# Meeting acid and grease on one protein face

Some protein surfaces ask a binder to do two things at once. This one sets acidic side chains beside exposed aromatic and aliphatic ones, so a binder has to satisfy carboxylates without giving up close nonpolar contact. The target is a DUF2442 domain-containing protein, "DUF" marking a domain of unknown function. The binder is a nanobody, whose three CDR loops do most of the touching.

Structures and outcomes alike are computed here; no binding has been measured. Each variant is compared with the parent sequence, meaning the best design so far. Numbering runs sequentially along each chain.

Target sequence: MIPRIKSLSDRDDYKLEVLFDDGKKVLYDVMDDIKTLESFKDLVNIHGLWKQYSLDKSRTCVFWNDFIDLASDSIYEYGNPLA

Starting nanobody: EVQLQASGGGLVQAGGSLRLSCAASGRTFSIYRMAWFRQAPGKEREFVTAIIWIDGRTSYTDSVKGRFTISRDNAKNTVYLEMNSLKPEDTAVYYCATNVRLYSTGVLSPESYPYWGQGTQVTVSS

## Serine 59 to histidine, with serine 104 to glutamine

Rate the double swap of serine 59 to histidine and serine 104 to glutamine: helps, hurts, or neutral?

Prediction: it hurts, badly. The parent sequence stays.

In the parent, the binder's Ser59, in CDR2, sits against the target's Asp66 and Phe67, while Ser104, in CDR3, lightly meets Asp69, Ala71 and Ser74. The model gives no trustworthy placement for either new side chain. Both are much larger than serine, so crowding is a plausible cause, but the pair cannot be separated.

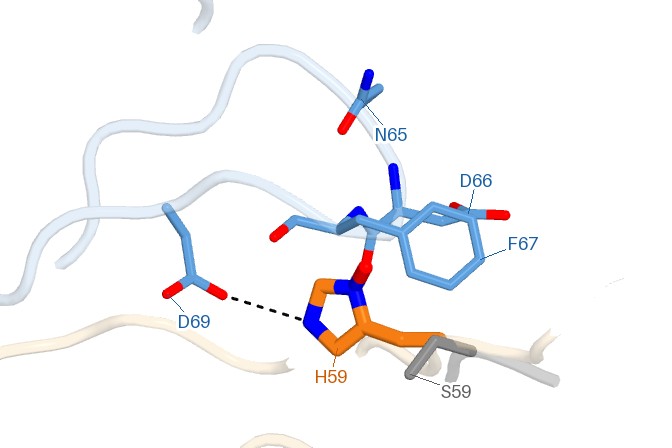
Serine 59 to histidine beside the target's Asp66 and Phe67, with the old side chain in gray, the new one in orange and target residues in blue. Each close-up shows one of several predicted models, with close polar atoms joined by dashes; some don't hold up in repeat predictions, and the text doesn't count them.

## Tyrosine 32 to isoleucine, with isoleucine 54 to asparagine

Does swapping tyrosine 32 to isoleucine and isoleucine 54 to asparagine strengthen the binder's hold on the target?

Prediction: no, binding gets much weaker. The parent is unchanged.

Tyr32, in CDR1, lies against the target's Cys61, Asp69 and Ala71 and hydrogen-bonds to Asp69. Ile54, in CDR2, makes slight contact with Ile2, Ser58 and Thr60. Neither replacement is placed reliably. Isoleucine cannot make tyrosine's side-chain hydrogen bond, which may explain part of the loss; the asparagine's share is unknown.

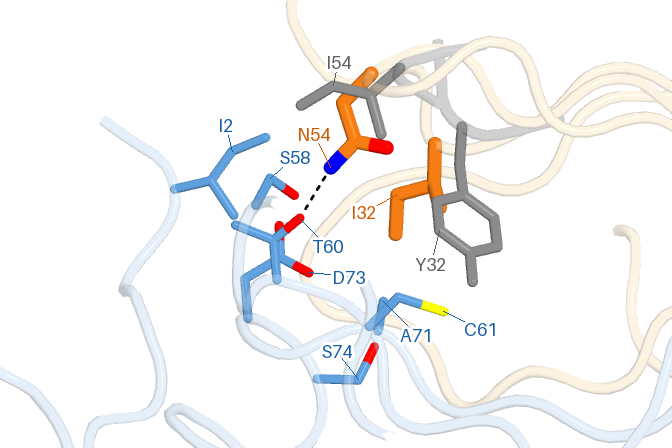
Tyrosine 32 to isoleucine and isoleucine 54 to asparagine, near the target's Ile2, Thr60, Cys61 and Ala71.

## Isoleucine 54 to tryptophan, with arginine 57 to methionine

Does the variant with isoleucine 54 to tryptophan and arginine 57 to methionine gain or lose affinity compared with the parent sequence?

Prediction: it loses affinity, by a large margin, and is not carried forward.

Both positions are in CDR2. Ile54 only grazes Ile2, Ser58 and Thr60 on the target, while Arg57 rests on Phe63. The model is unsure where either new side chain goes. Tryptophan is far bulkier than isoleucine and may not fit, though methionine's separate effect stays hidden.

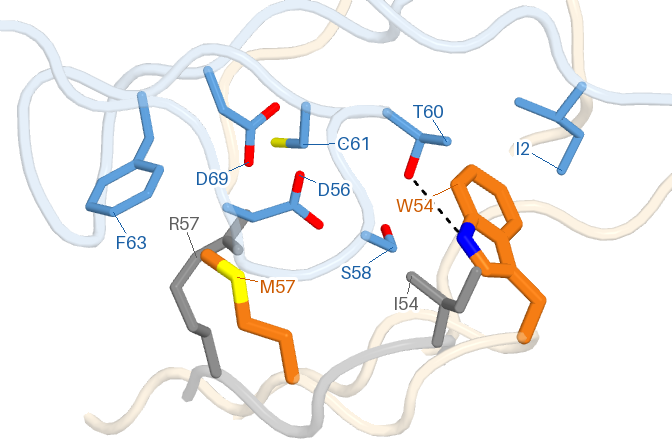
Isoleucine 54 to tryptophan and arginine 57 to methionine, near the target's Ile2, Ser58, Thr60 and Phe63.

## Isoleucine 54 to tyrosine

Would you kindly say whether the isoleucine 54 to tyrosine variant is predicted to improve on the parent sequence?

Prediction: no, it is a long step backward. The parent keeps its isoleucine.

This swap stands alone, so the loss belongs to position 54. The binder's Ile54 has only light contact with the target's Ile2, Ser58 and Thr60, and the tyrosine has no dependable placement there. Its larger, more polar side chain may suit the spot poorly.

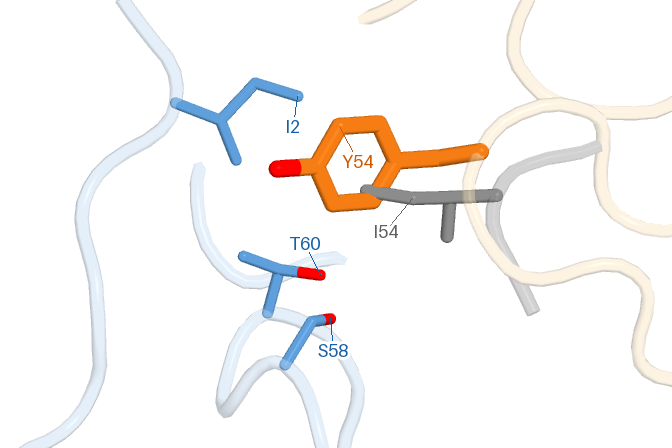
Isoleucine 54 to tyrosine, near the target's Ile2, Ser58 and Thr60.

## Arginine 33 to valine, with leucine 102 to methionine

What do arginine 33 to valine and leucine 102 to methionine do to affinity for the target?

Prediction: together they lower it sharply, and neither is kept.

Arg33, in CDR1, forms a salt bridge with the target's Asp69. Leu102, in CDR3, nestles against Asp73, Glu77 and Tyr78, and its backbone hydrogen-bonds to Ser74. The new side chains are not placed with confidence. Valine has no charge to offer Asp69, a likely contributor, but the methionine may matter too.

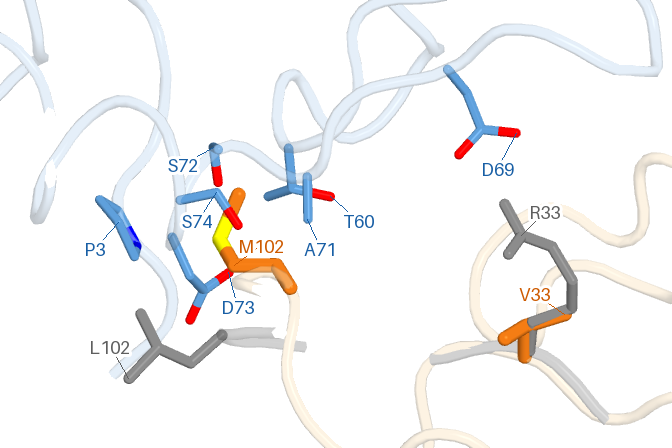
Arginine 33 to valine and leucine 102 to methionine, laid onto the earlier design's pose near the target's Asp69, Asp73 and Ser74.

## Isoleucine 54 to phenylalanine

Rate isoleucine 54 to phenylalanine: helps, hurts, or neutral?

Prediction: it hurts, again by a wide margin. The parent stays put.

Here the model does show the new side chain. Phe54 lightly touches the target's Asp56, Ser58 and Thr60, but no longer Ile2. Elsewhere, the binder's Leu102 loses its contact with Tyr78. Phenylalanine is nonpolar like isoleucine, so its larger size is the likelier problem.

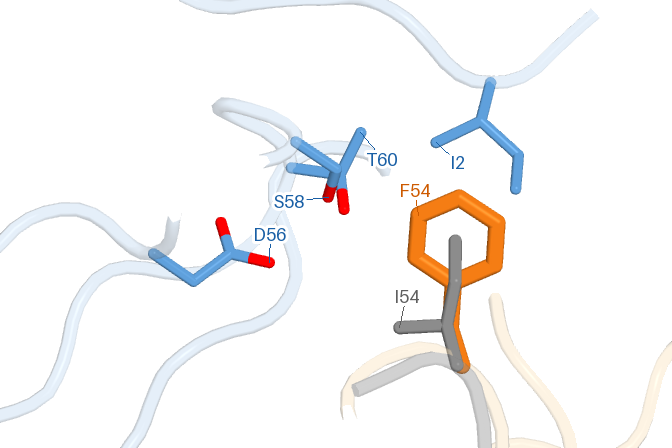
Isoleucine 54 to phenylalanine, near the target's Ile2, Asp56, Ser58 and Thr60.

## Serine 59 to alanine

Does serine 59 to alanine strengthen how the binder holds onto the target?

Prediction: yes, it strengthens binding. Alanine 59 joins the parent sequence.

The new side chain still lies against the target's Asp66 and Phe67, as serine did. Losing the hydroxyl leaves a small nonpolar group, which may be more at ease beside Phe67. The binder's Arg101 also gains a hydrogen bond to Ser72, though the contacts don't show how the swap would cause that.

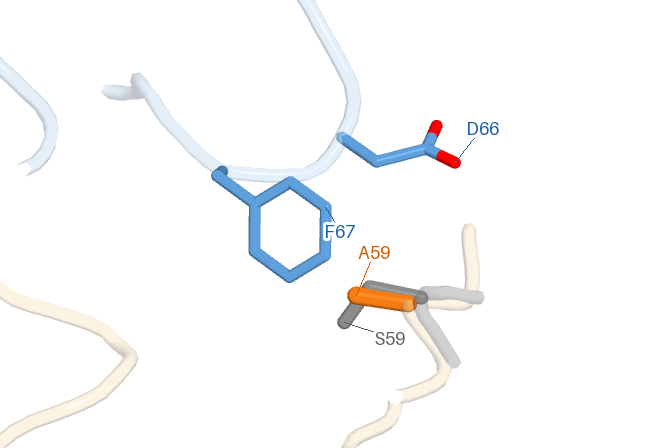
Serine 59 to alanine, beside the target's Asp66 and Phe67.

## Arginine 33 to leucine, with alanine 59 to aspartate

Does the variant with arginine 33 to leucine and alanine 59 to aspartate gain or lose affinity compared with the parent sequence?

Prediction: it loses a great deal of affinity. Arg33 and Ala59 both remain.

Arg33 pairs with the target's Asp69, and Ala59 sits on Asp66 and Phe67. Neither replacement has a reliable placement. Leucine removes a positive charge facing one acid, while aspartate adds a negative charge close to another. Either change could plausibly do harm, and this variant cannot divide the blame.

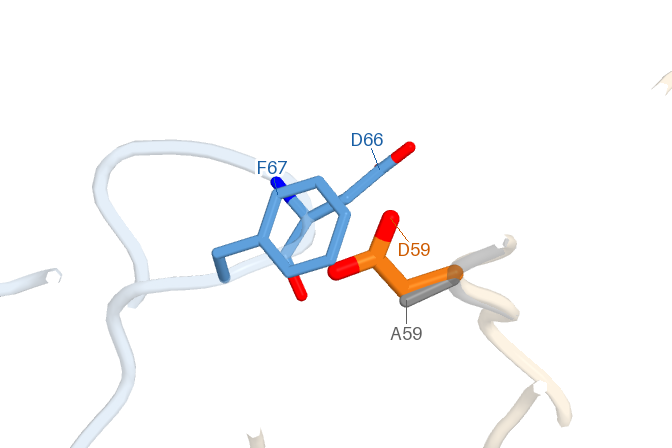
Alanine 59 to aspartate, laid onto the earlier design's pose beside the target's Asp66 and Phe67.

## Tyrosine 32 to lysine

Would you kindly say whether tyrosine 32 to lysine is predicted to be an improvement on the parent sequence?

Prediction: no, it is a large step backward, and tyrosine stays.

In the parent, Tyr32 touches the target's Cys61, Asp69 and Ala71 and hydrogen-bonds to Asp69. A lysine might seem attractive near that acid, yet the model cannot place it confidently. Perhaps its charge does not make up for the lost aromatic ring.

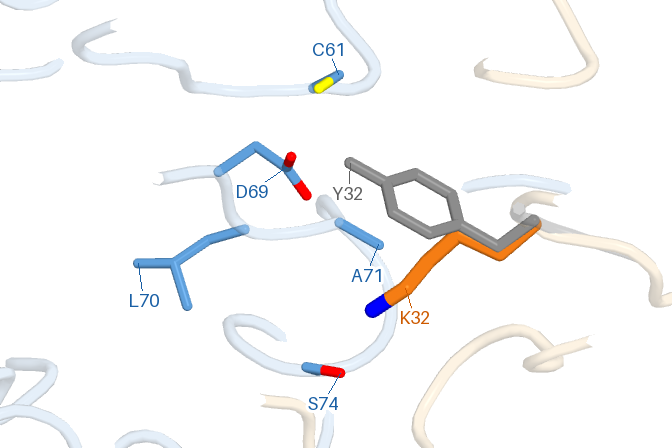
Tyrosine 32 to lysine, laid onto the earlier design's pose near the target's Cys61, Asp69 and Ala71.

## Arginine 101 to phenylalanine

What does arginine 101 to phenylalanine do to affinity for the target?

Prediction: it lowers it strongly. The arginine is retained.

Arg101, in CDR3, combines contact with the target's Ile2 and Asp73, a salt bridge to Asp73, and hydrogen bonds to Ser72 and the backbone of Thr60. Phe101 still touches Ile2 and Asp73, but it has no charge for that salt bridge, which probably costs it. The binder's Tyr32 also loses its contacts with Asp69, including the hydrogen bond.

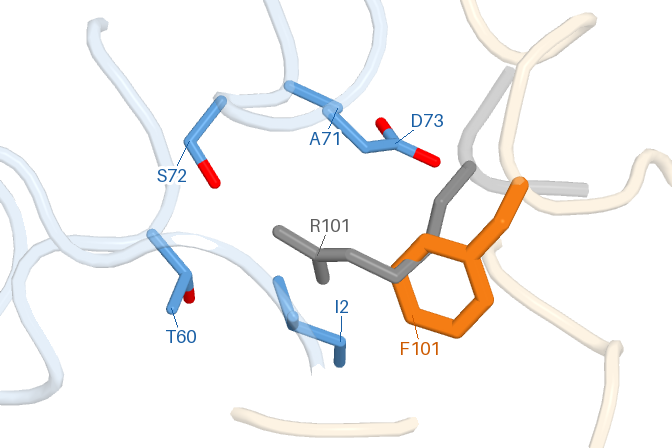
Arginine 101 to phenylalanine, near the target's Ile2, Thr60, Ser72 and Asp73.

## Arginine 33 to asparagine, with aspartate 55 to leucine

Rate arginine 33 to asparagine together with aspartate 55 to leucine: helps, hurts, or neutral?

Prediction: the pair hurts, and heavily. The parent is unchanged.

Arg33 holds its salt bridge with the target's Asp69, whereas Asp55, in CDR2, sits near Asp56, negative facing negative. Neither new side chain is placed reliably. Leucine removes the awkward charge at 55, but asparagine also removes the useful one at 33, which may outweigh it.

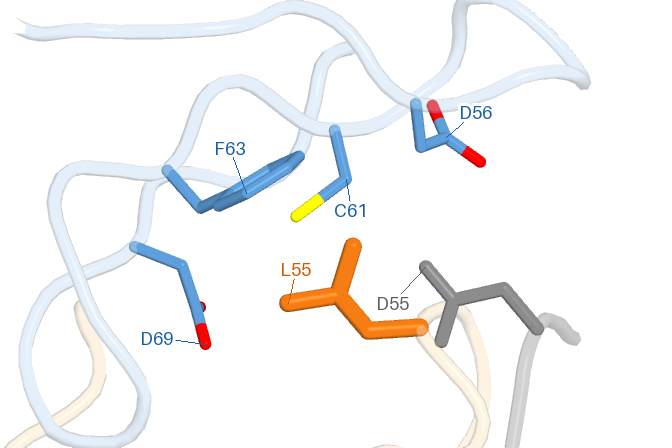
Aspartate 55 to leucine, near the target's Asp56, Cys61 and Phe63.

## Aspartate 55 to asparagine, with arginine 57 to tyrosine

Does the double swap of aspartate 55 to asparagine and arginine 57 to tyrosine strengthen binding to the target?

Prediction: yes, binding gets stronger. Both changes enter the parent sequence.

Asn55 now touches the target's Asp56 and hydrogen-bonds to it, where Asp55 had set two negative charges close together. Tyr57 keeps the contact with Phe63, now aromatic against aromatic. Either change could help, and no variant separates them. The gain comes despite losses elsewhere, including Arg101's hydrogen bond to the backbone of Thr60.

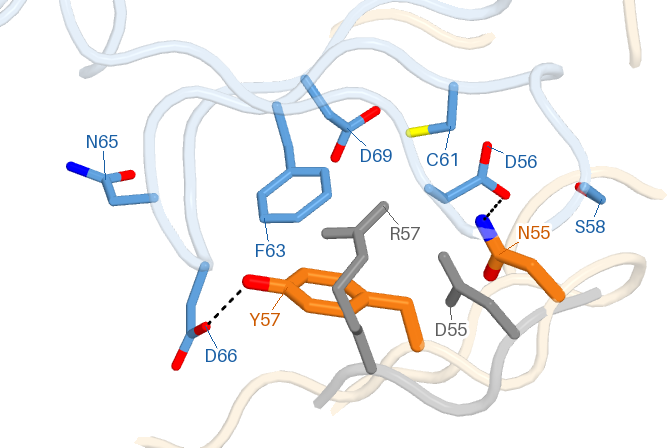
Aspartate 55 to asparagine and arginine 57 to tyrosine, near the target's Asp56 and Phe63.

## Arginine 33 to glutamate

Does the arginine 33 to glutamate variant gain or lose affinity compared with the parent sequence?

Prediction: it loses affinity, and by a lot. Arginine stays at 33.

This swap tests the position by itself. Arg33's salt bridge with the target's Asp69 depends on opposite charges. Glutamate reverses the binder's side, so repulsion is the natural inference, although the model offers no dependable placement for it.

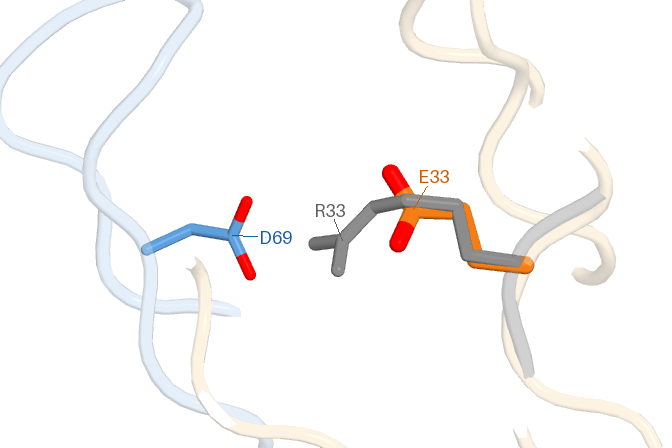
Arginine 33 to glutamate, laid onto the earlier design's pose beside the target's Asp69.

## Isoleucine 52 to valine

Would you kindly say whether the isoleucine 52 to valine variant is predicted to improve on the parent sequence?

Prediction: no, it is a marked step backward. Isoleucine 52 remains.

Ile52, in CDR2, lightly touches the target's Cys61 and Asp69. The shorter valine keeps only the Asp69 contact, and the binder's Tyr32 loses its hydrogen bond to the same acid. Arg101 gains contact with Asp73. These small shifts don't fully explain so large a drop.

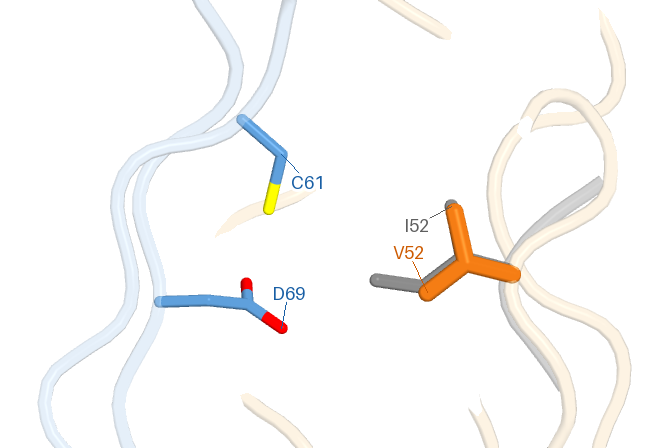
Isoleucine 52 to valine, near the target's Cys61 and Asp69.

## Tyrosine 57 to aspartate, with tyrosine 103 to proline

What do tyrosine 57 to aspartate and tyrosine 103 to proline do to affinity for the target?

Prediction: they lower it greatly. Both tyrosines are kept.

Tyr57 lies on the target's Phe63, and Tyr103, in CDR3, lightly meets Tyr78. Neither replacement is confidently placed. Aspartate swaps an aromatic ring for a charge beside Phe63, a poor match on paper, but proline could also disturb its loop. The two effects remain tangled.

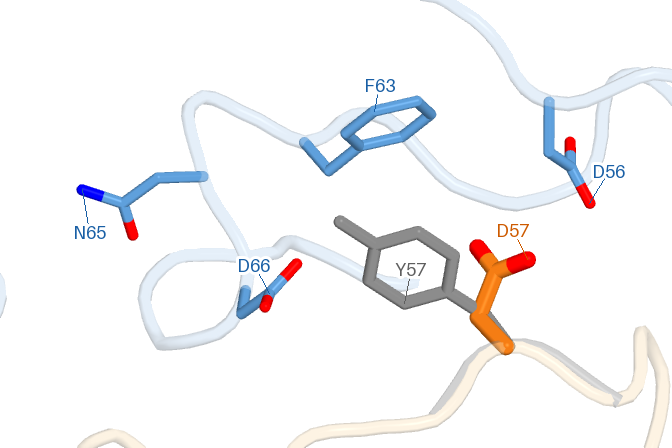
Tyrosine 57 to aspartate, laid onto the earlier design's pose near the target's Asp56, Phe63 and Asp66.

## Asparagine 55 to arginine, with leucine 102 to asparagine

Rate asparagine 55 to arginine with leucine 102 to asparagine: helps, hurts, or neutral?

Prediction: it hurts severely, and the parent stands.

Asn55 hydrogen-bonds to the target's Asp56. Leu102 rests on Asp73, Glu77 and Tyr78, with its backbone now hydrogen-bonded to Tyr78. The model is unsure of both new side chains. Asparagine is more polar than leucine and may give up nonpolar contact, but the arginine's part cannot be judged.

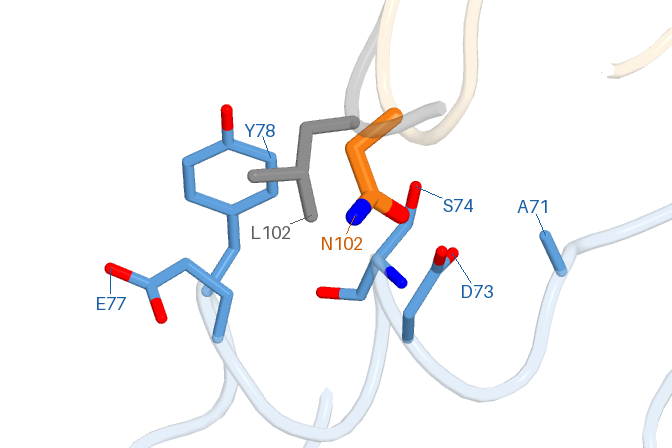
Leucine 102 to asparagine, laid onto the earlier design's pose near the target's Asp73, Glu77 and Tyr78.

## Alanine 59 to serine

Does alanine 59 to serine strengthen how the binder holds onto the target?

Prediction: no, binding gets far weaker. Alanine is kept.

Ser59 still touches the target's Asp66 but no longer Phe67, consistent with a polar hydroxyl being less welcome there. The binder's Phe47 picks up contact with Phe67, while Arg101 loses Ile2.

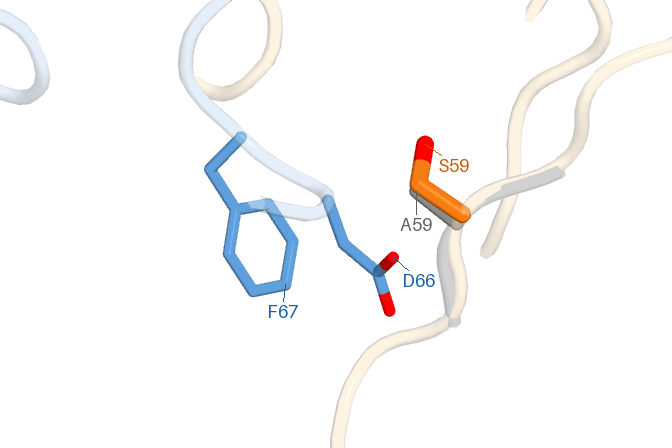
Alanine 59 to serine, beside the target's Asp66 and Phe67.

## The design that leads

The best-ranked design carries three changes from the start: asparagine 55, tyrosine 57 and alanine 59. Its modelled interface is confident, and it is predicted to bind better than the starting nanobody.

Final nanobody: EVQLQASGGGLVQAGGSLRLSCAASGRTFSIYRMAWFRQAPGKEREFVTAIIWINGYTAYTDSVKGRFTISRDNAKNTVYLEMNSLKPEDTAVYYCATNVRLYSTGVLSPESYPYWGQGTQVTVSS

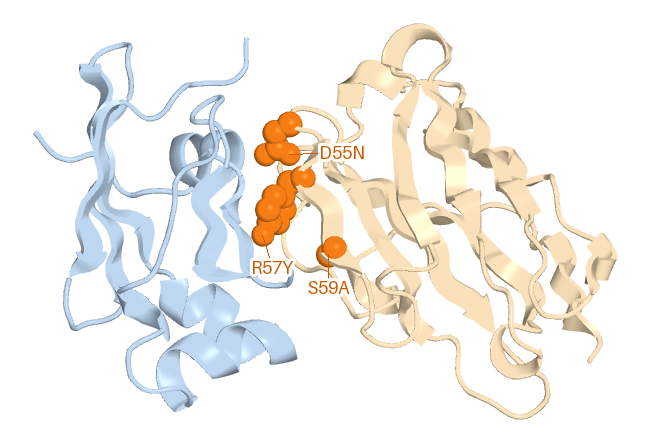
The whole final complex, with the target in pale blue, the binder in pale orange and the changed side chains as orange spheres.

## What this target wants from a binder

The predictions favor a positive charge at binder position 33, facing the target's Asp69. Glutamate fails there alone, and valine, leucine and asparagine fail in company. Position 32 favors tyrosine, which can offer both a ring and a hydrogen bond; lysine alone does not replace it.

In CDR2, position 59 wants something small and nonpolar against Asp66 and Phe67. Alanine beats serine in both directions, while histidine and aspartate fail only alongside other swaps. Position 54 favors isoleucine over the larger tyrosine and phenylalanine, and position 52 favors isoleucine over valine. Asparagine 55 and tyrosine 57 work as a pair, suiting Asp56 and Phe63, but their separate worth is unknown.

In CDR3, arginine 101 outranks phenylalanine, although in the final model its listed contact is with Ile2 rather than Asp73. Leucine 102 suits the patch around Asp73, Glu77 and Tyr78, though its replacements were never tried alone. Thr105, Val107 and Leu108 also touch the target's aromatic and aliphatic residues, but remain untested.

What to avoid, on these predictions, is negative charge facing the target's acids, bulk at position 54, and the loss of arginine 33 or tyrosine 32.